The target was a pterin cluster protein from an unclassified Haloferax. Its binding site spanned several strands, the edge of a helix and a series of loops, including the chain's C-terminal tail. The starting design was a helical minibinder of 94 residues. All structures and binding outcomes described here came from computation, and none was measured.

Target sequence: MTTTVEVNLTGHVRSAAGTHQVEFTFAGETLRAFLDAFFEAYDVRDLVIAEREADATTRGWARVEQPPGTWRKNPEGEQTRPYARVLVNGVFNENLDGFDTLLEDGDRVALMKPFLYCV

Starting binder sequence: SRSYYEAINDLQSADDEEAIKLLDELEVFLEEDKISPSQIYVLIFVIADMLGEDRSKRAKRRMIRLLRKLIKRVKLSEEMKRKLYKIIEEVESQ

A model of the two together, with the target as the first chain:
Amino acid sequence: MTTTVEVNLTGHVRSAAGTHQVEFTFAGETLRAFLDAFFEAYDVRDLVIAEREADATTRGWARVEQPPGTWRKNPEGEQTRPYARVLVNGVFNENLDGFDTLLEDGDRVALMKPFLYCV
Amino acid sequence: SRSYYEAINDLQSADDEEAIKLLDELEVFLEEDKISPSQIYVLIFVIADMLGEDRSKRAKRRMIRLLRKLIKRVKLSEEMKRKLYKIIEEVESQ
């Protein structure tokens, strides 16, 4: 099974990848499977993935016990798993099912840095 | 009239002139209280990220104008406000 998505690349990720939009086909249906395949094709993993949730630009936001929507935190014992702030059809993955979010053909996926930088 | 989600998706692939139009549409959602705190959070992050792109001063000024309004509409820590205002200052000094 393959899934085809429209990938938007913004900010520093756009600069590093050399393009702002690409149609991308990958084996599987999860955001995790997409990211694994995408990082094999484009060397931008270090810009998109924070190695810990605490390293993402959620530090300094108004914290909530749970992000809005159906987002769930990392399972107990997995709090150091990689974290990304990826938009799926305009909704951050943290407000969906995280890396387990299911993707469908024609979905729009935006890749950006998970933390703010000074320009 | 497009939805909030369509507007934010289109914003990320827009050239400068279309981005300005989309920012106008998104501001309408904000001014009419048709945007949730979660959506404001998304928009802050998206705009801050896009300010790092090679874009015209006109487009960046429009982005900053909306960003300043968004910062005031959602609860942010002092550290996050400082980071956002530092980004704004650096862009404005270009």

At the outset, the binder's helix 1 lay against the target's Asn8, Thr10, Gly90 and Arg108. Helix 3 set Phe45 among target residues including Trp61, Phe92 and Met112, while the following loop and helix 5 reached the target's Arg14 and Leu116, respectively. Each step mutated the running best, initially the starting design.

The first step, Q94W, was computed to be unfavorable. The binder's terminal Gln94 had no stable contact with the target, and the variant could not be placed with confidence, so the contacts offered no explanation.

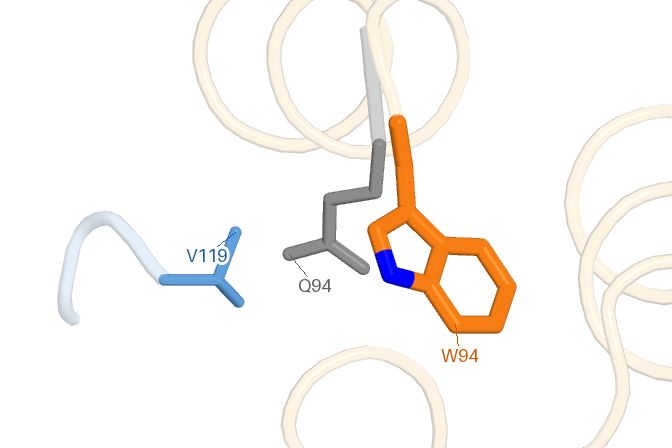
Q94W near the target's Val119, with the old side chain in gray, the new one in orange and the target in blue. Each close-up shows one of several predicted models, with close polar atoms joined by dashes; the text counts only contacts that most of the models share.

With I8E/D49Q, predicted affinity fell sharply. The binder's Ile8 had only grazed the target's Gly90, but Asp49, in helix 3, had hydrogen-bonded to the target's Thr10 and Gly11 backbone. No reliable pose emerged, and either mutation could have been responsible.

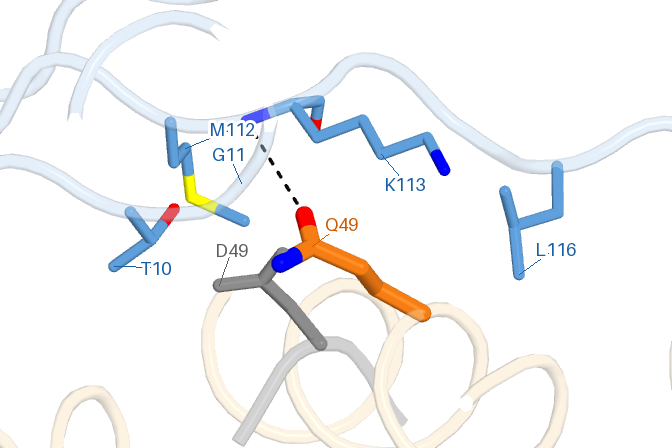
D49Q with the target's Thr10, Gly11 and Met112.

N9M/G52Y was computed to be strongly favorable and became the running best. In helix 1, Asn9 had touched the target's Asn89 and Arg108 and hydrogen-bonded to its Gly90 backbone. Met9 gave up that last bond but extended its packing to the target's Leu87 and Val109, and its own backbone bonded to Asn8 as well as Arg108. In helix 3, Gly52 had scarcely reached the target's His12, whereas Tyr52 packed against both His12 and Phe115. Both mutations probably buried more nonpolar surface, though their contributions were not separated.

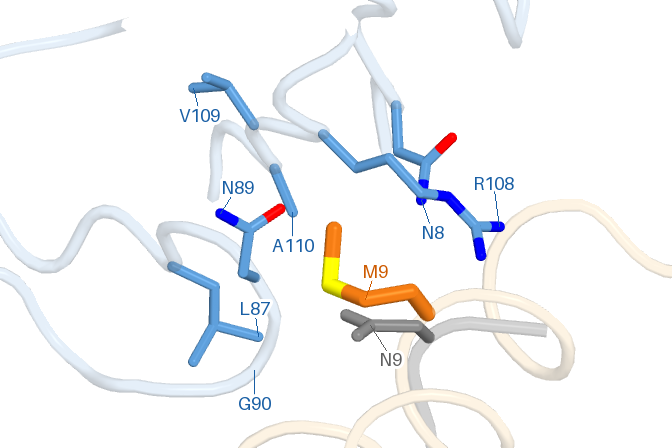
N9M among the target's Asn8, Leu87, Asn89, Arg108 and Val109.

S13H/Y41I caused a large fall in predicted affinity and left the pose uncertain. The binder's Ser13 had sat at the fringe of the target's His20 and Gln21, and Tyr41 had rested on the target's Pro68. Crowding by histidine and loss of the tyrosine ring were both possible causes.

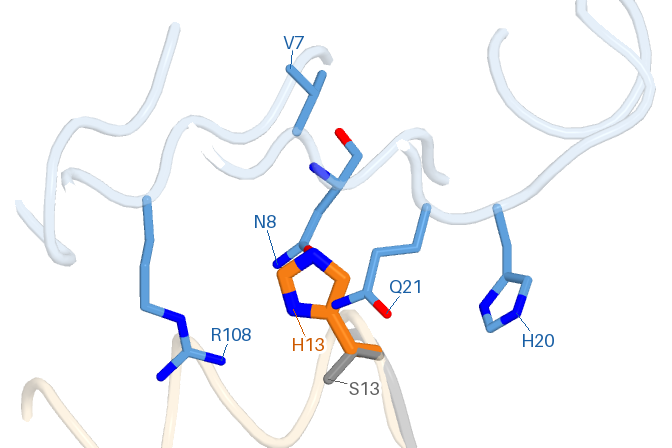
S13H near the target's Asn8, His20, Gln21 and Arg108.

For A48K/S77P, the computed effect was strongly unfavorable. The binder's Ala48 had brushed the target's Leu116, and Ser77, in a loop, had hydrogen-bonded to the target's Val119 backbone. Neither replacement held a steady contact, the binder shifted, and its Met9 left the target's Leu87. Lysine may have suited the nonpolar surroundings poorly, and proline cannot donate a hydrogen bond.

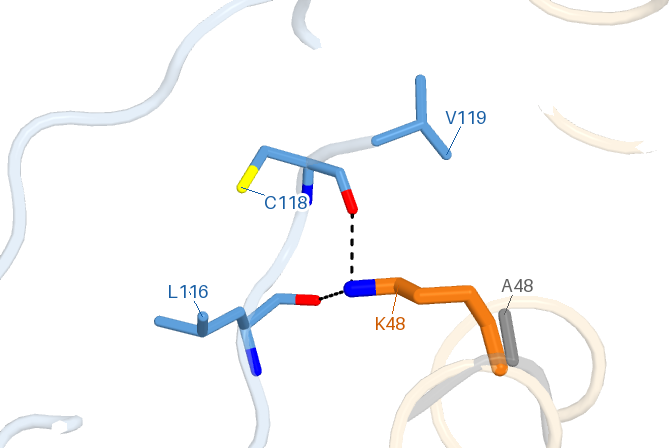
A48K near the target's Leu116, Cys118 and Val119.

Predicted affinity fell steeply with M9W/E53T. The binder's Trp9 lay on the target's Asn8, Thr10, Ala110 and Met112, having lost the backbone bonds and packing of Met9, perhaps because the rigid ring could not fit the same space. In the loop after helix 3, Thr53 lost Glu53's salt bridge to the target's Arg14 and hydrogen bond to its Gly11 backbone.

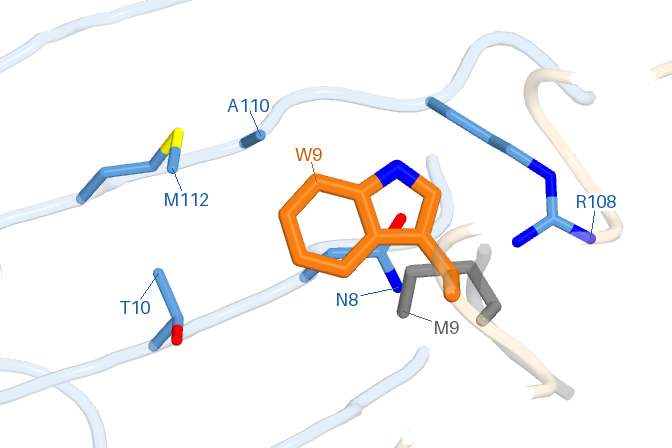
M9W with the target's Asn8, Thr10, Ala110 and Met112.

The pair I8V/S77K was computed to be highly unfavorable, with no dependable pose. It shortened the binder's Ile8, which lightly touched the target's Leu87, and again removed Ser77, the partner of the target's Val119 backbone. The blame could not be divided between them.

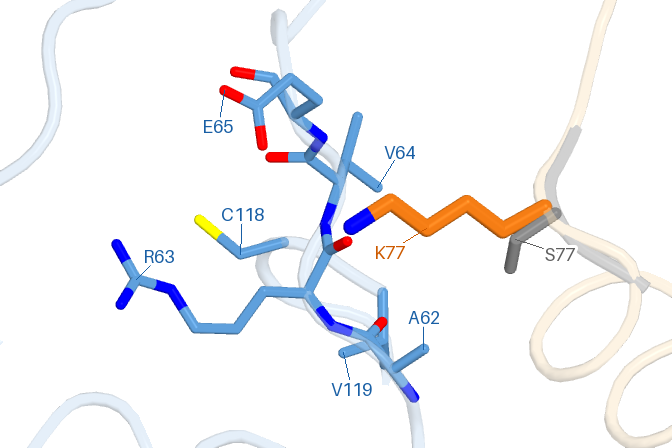
S77K near the target's Arg63, Glu65, Cys118 and Val119.

V42I/D49S brought a large fall in predicted affinity. The binder's Val42 had packed on the target's Phe92, and Asp49 had bonded to the target's Thr10 and Gly11 while touching Met112. Isoleucine added bulk and serine removed reach and charge, but without a trustworthy pose neither effect could be traced.

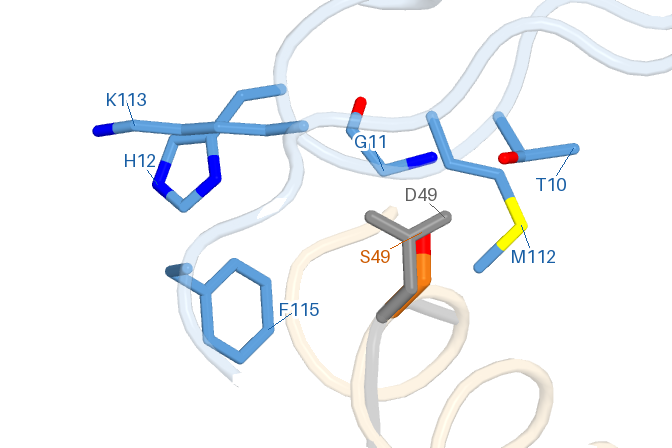
D49S with the target's Thr10, Gly11, Met112 and Phe115.

When Q12E/Y41R was introduced, predicted affinity fell markedly and the binder's placement became uncertain. Its Gln12 had hydrogen-bonded to the target's Asn8 and packed on Thr10, and glutamate lacks glutamine's hydrogen-bond donor. Arginine also replaced the ring that had lain on the target's Pro68. Either change may have mattered.

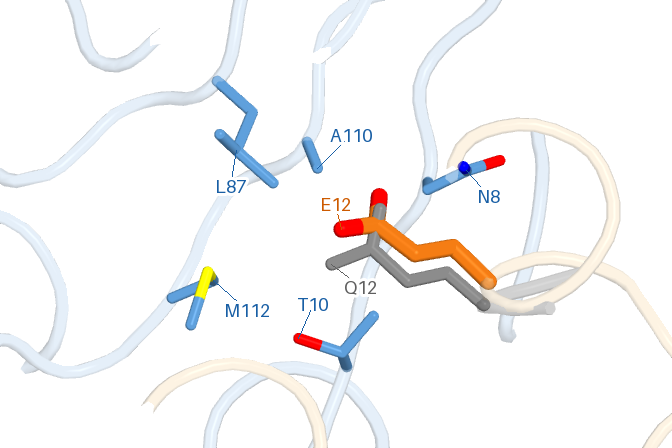
Q12E near the target's Asn8, Thr10 and Ala110.

M80F, in helix 5, was computed to be strongly unfavorable. The binder's Met80 had nestled against the target's Trp61 and Cys118. The variant gave no credible pose, suggesting that a rigid ring could not stand in for the flexible chain.

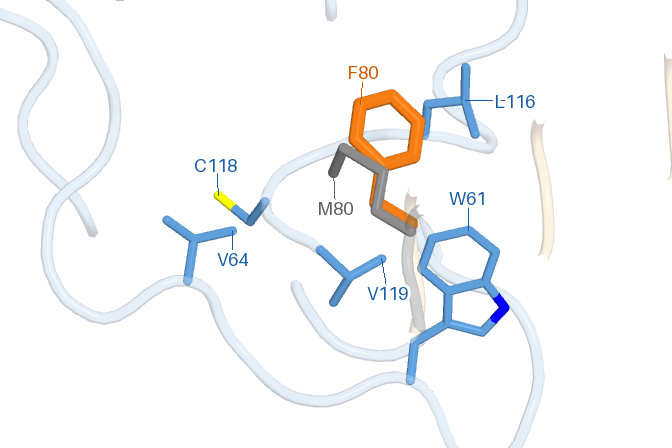
M80F among the target's Trp61, Leu116 and Cys118.

With F45Y/D49S, predicted affinity rose, and the pair was carried forward. The binder's Phe45 had been packing on the target's Arg85 and Phe92. Tyr45 kept both, added Met112 and Leu116, and hydrogen-bonded to the target's Lys113 backbone, presumably through its hydroxyl. Ser49 gave up aspartate's bonds to the target's Thr10 and Gly11 and lay against Met112 and Phe115, while the binder's Gln12 gained a bond to Thr10. Met9 lost its backbone bond to the target's Arg108. Since D49S had fared badly alongside V42I, its effect probably depended on its partner, or it was merely tolerated.

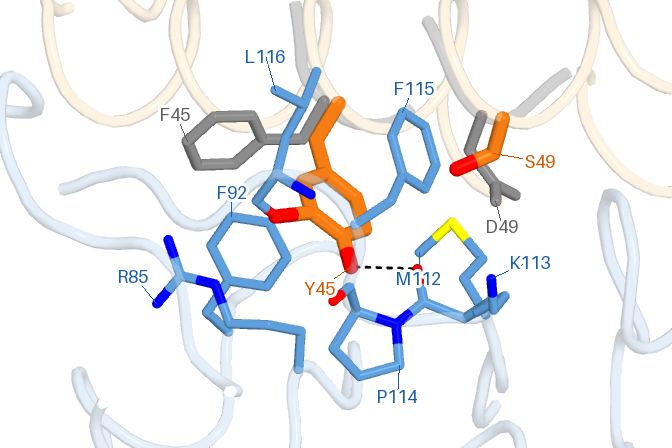
F45Y/D49S with the target's Arg85, Phe92, Met112, Lys113 and Phe115.

E6K/R55D left predicted affinity essentially unchanged and was not kept. Asp55 relieved the like-charge pairing of the binder's Arg55 with the target's Arg14, but Lys6 created another with the target's Arg108, which Glu6 had only skimmed. The effects may have cancelled. The binder also gained a hydrogen bond to the target's Gln21 and lost some packing on Phe115 and Leu116.

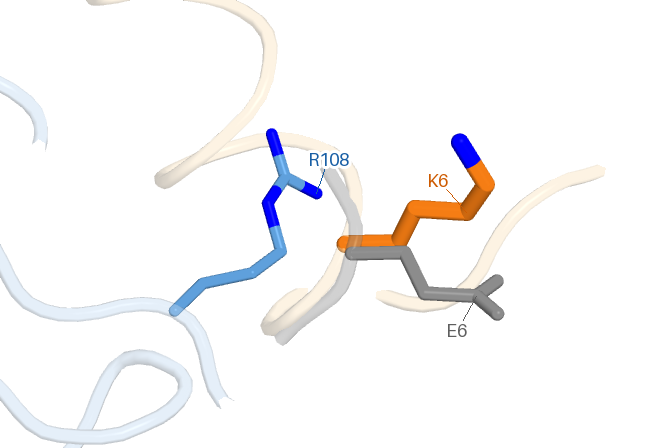
E6K beside the target's Arg108.

The next step, S38Y/S49R, was computed to be very unfavorable and yielded no convincing pose. The binder's Ser38 had been in slight contact with the target's Asn95, and Ser49 had sat against the target's Met112 and Phe115. Both replacements were much larger, so crowding was a plausible cause.

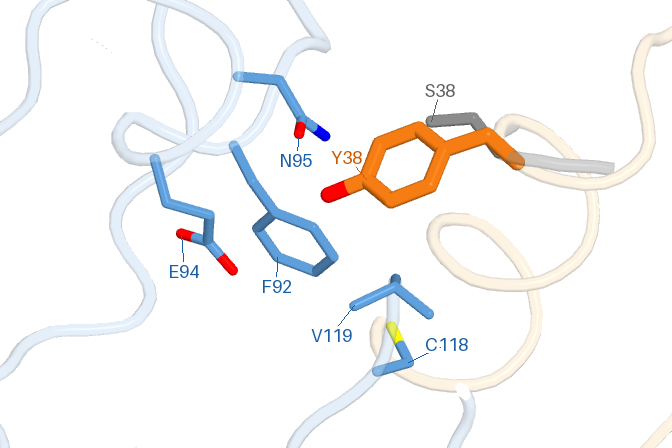
S38Y near the target's Phe92, Glu94 and Asn95.

M80F was then applied to the current running best, and predicted affinity again fell steeply. The binder's Met80 had touched the target's Trp61 and Leu116, but Phe80 kept only Leu116. The pose moved and the binder's Gln12 lost its bond to the target's Thr10, again suggesting a poor fit for the ring.

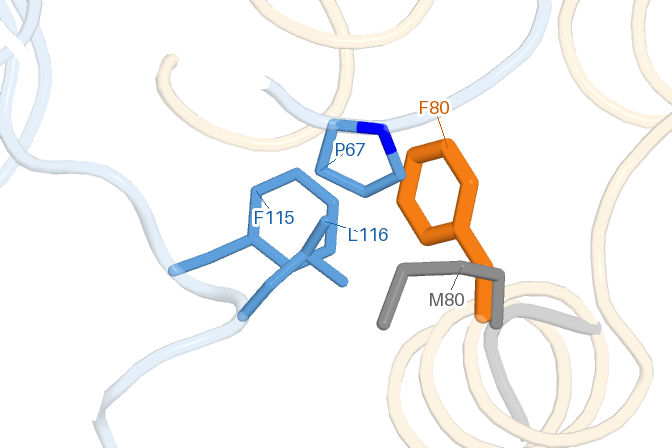
M80F near the target's Pro67, Phe115 and Leu116.

On its own, Y52L was computed to be strongly unfavorable. The binder's Leu52 touched the target's His12 and Phe115 just as Tyr52 had, so the contacts did not account for the result. A flat aromatic face may have matched those rings better than a branched chain.

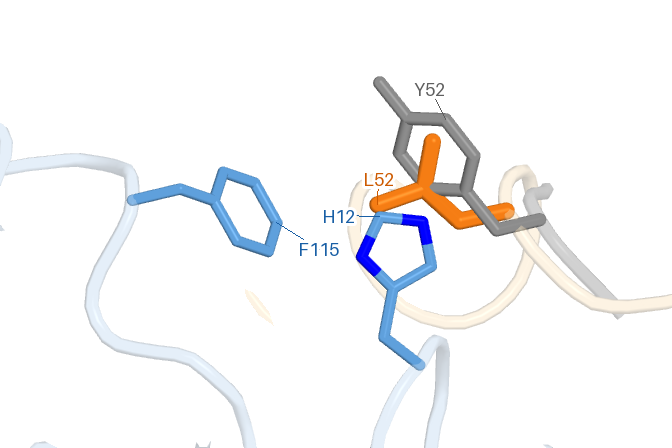
Y52L against the target's His12 and Phe115.

Predicted affinity fell a long way with I44V/V46D, for which no pose could be trusted. The binder's Ile44 had been marginal to the target's Trp61, while Val46 had packed on the target's Met112. Placing a carboxylate against that nonpolar side chain was a likely cost, though it was not tested alone.

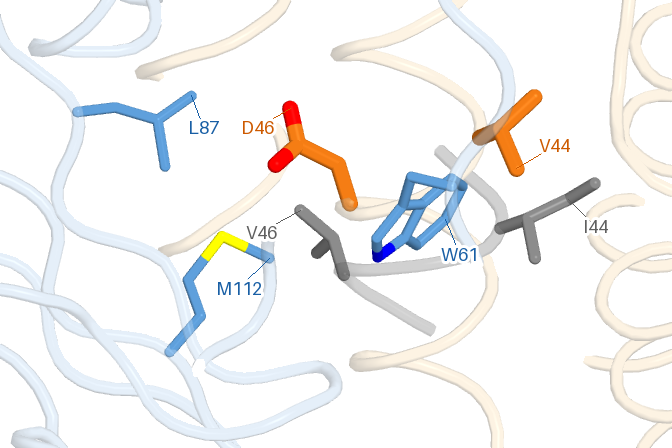
I44V/V46D with the target's Trp61, Leu87 and Met112.

M9Q produced a large fall in predicted affinity. The binder's Gln9 kept contact only with the target's Arg108, losing the packing on Leu87, Asn89, Gly90 and Val109 and the backbone bond to Asn8. Because glutamine is close to methionine in length, nonpolar character seemed to matter here as well as shape.

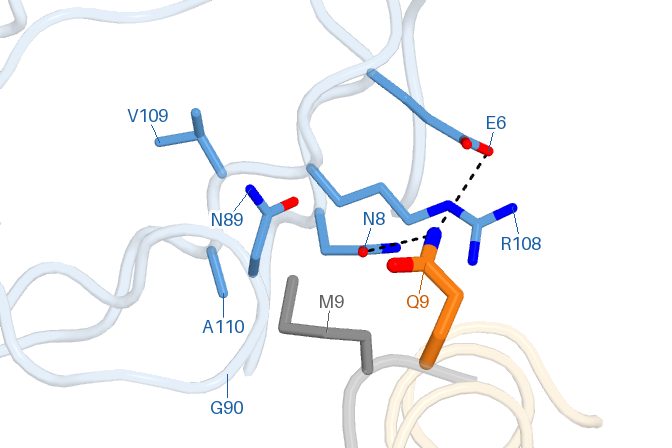
M9Q among the target's Asn8, Asn89, Arg108 and Val109.

D10A/A48V was computed to be decidedly unfavorable. Ala10 lost the salt bridge between the binder's Asp10 and the target's Arg108, while Val48 touched the target's Phe115 as alanine had. The binder's Tyr5 moved from the target's Val91 to Asn89, and Met9 lost its hold on Asn8 and Gly90. The missing salt bridge may have loosened helix 1, although valine's added bulk could also have contributed.

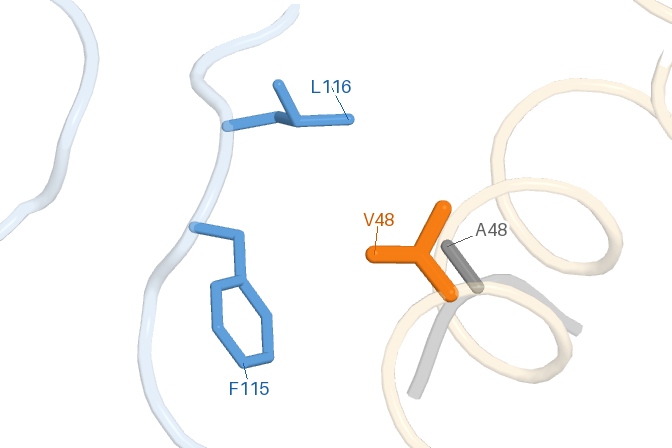
A48V beside the target's Phe115 and Leu116.

With K83E, predicted affinity rose, and the mutation was kept. In helix 5, the binder's Lys83 had lain on the target's Leu116, whereas Glu83 packed on the target's Thr58. A negative charge may have been better suited to the vicinity of the target's Arg59, but no salt bridge appeared, so the explanation remained tentative.

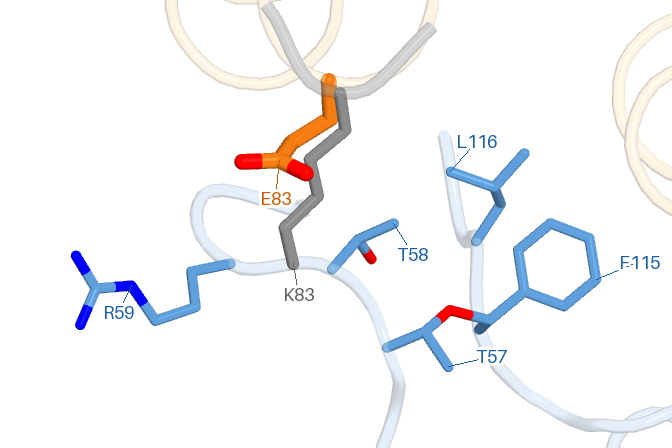
K83E near the target's Thr58, Arg59 and Leu116.

The best design overall carried N9M/F45Y/D49S/G52Y/K83E. Its predicted affinity was far above that of the starting design, and its interface was modelled with confidence.

Final binder sequence: SRSYYEAIMDLQSADDEEAIKLLDELEVFLEEDKISPSQIYVLIYVIASMLYEDRSKRAKRRMIRLLRKLIKRVKLSEEMKRELYKIIEEVESQ

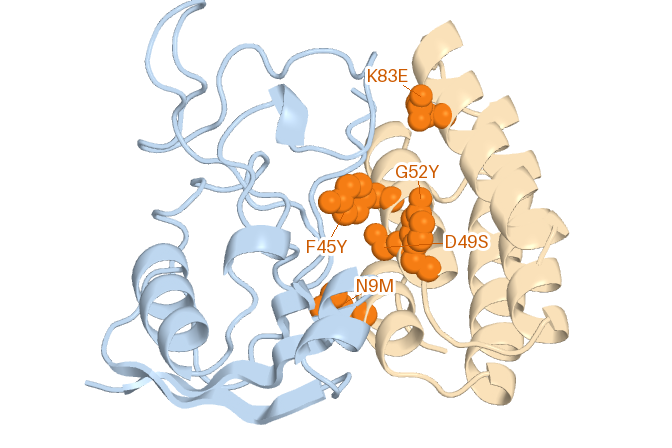
The final complex, with the target in pale blue, the binder in pale orange and the mutated side chains as orange spheres.

For this target, the predictions favored a flexible, nonpolar methionine at binder position 9, against the target's Leu87 and Val109, and another at 80, beside the target's Trp61. They favored tyrosine at 52, next to the target's His12. They also favored tyrosine at 45, combining packing with a bond to the target's Lys113 backbone, when paired with a small serine at 49. Glutamate was preferred to lysine at 83.

Less directly, they supported keeping the binder's Asp10 and Glu53 opposite the target's Arg108 and Arg14, Gln12 as a hydrogen-bonding partner for the target's Thr10, and small nonpolar residues at 42, 46 and 48. The clearest things to avoid were glutamine at 9, leucine at 52 and phenylalanine at 80. Tryptophan at 9 and charged replacements on the contact face of helix 3 also fared badly in the predictions, though only in combination with other mutations.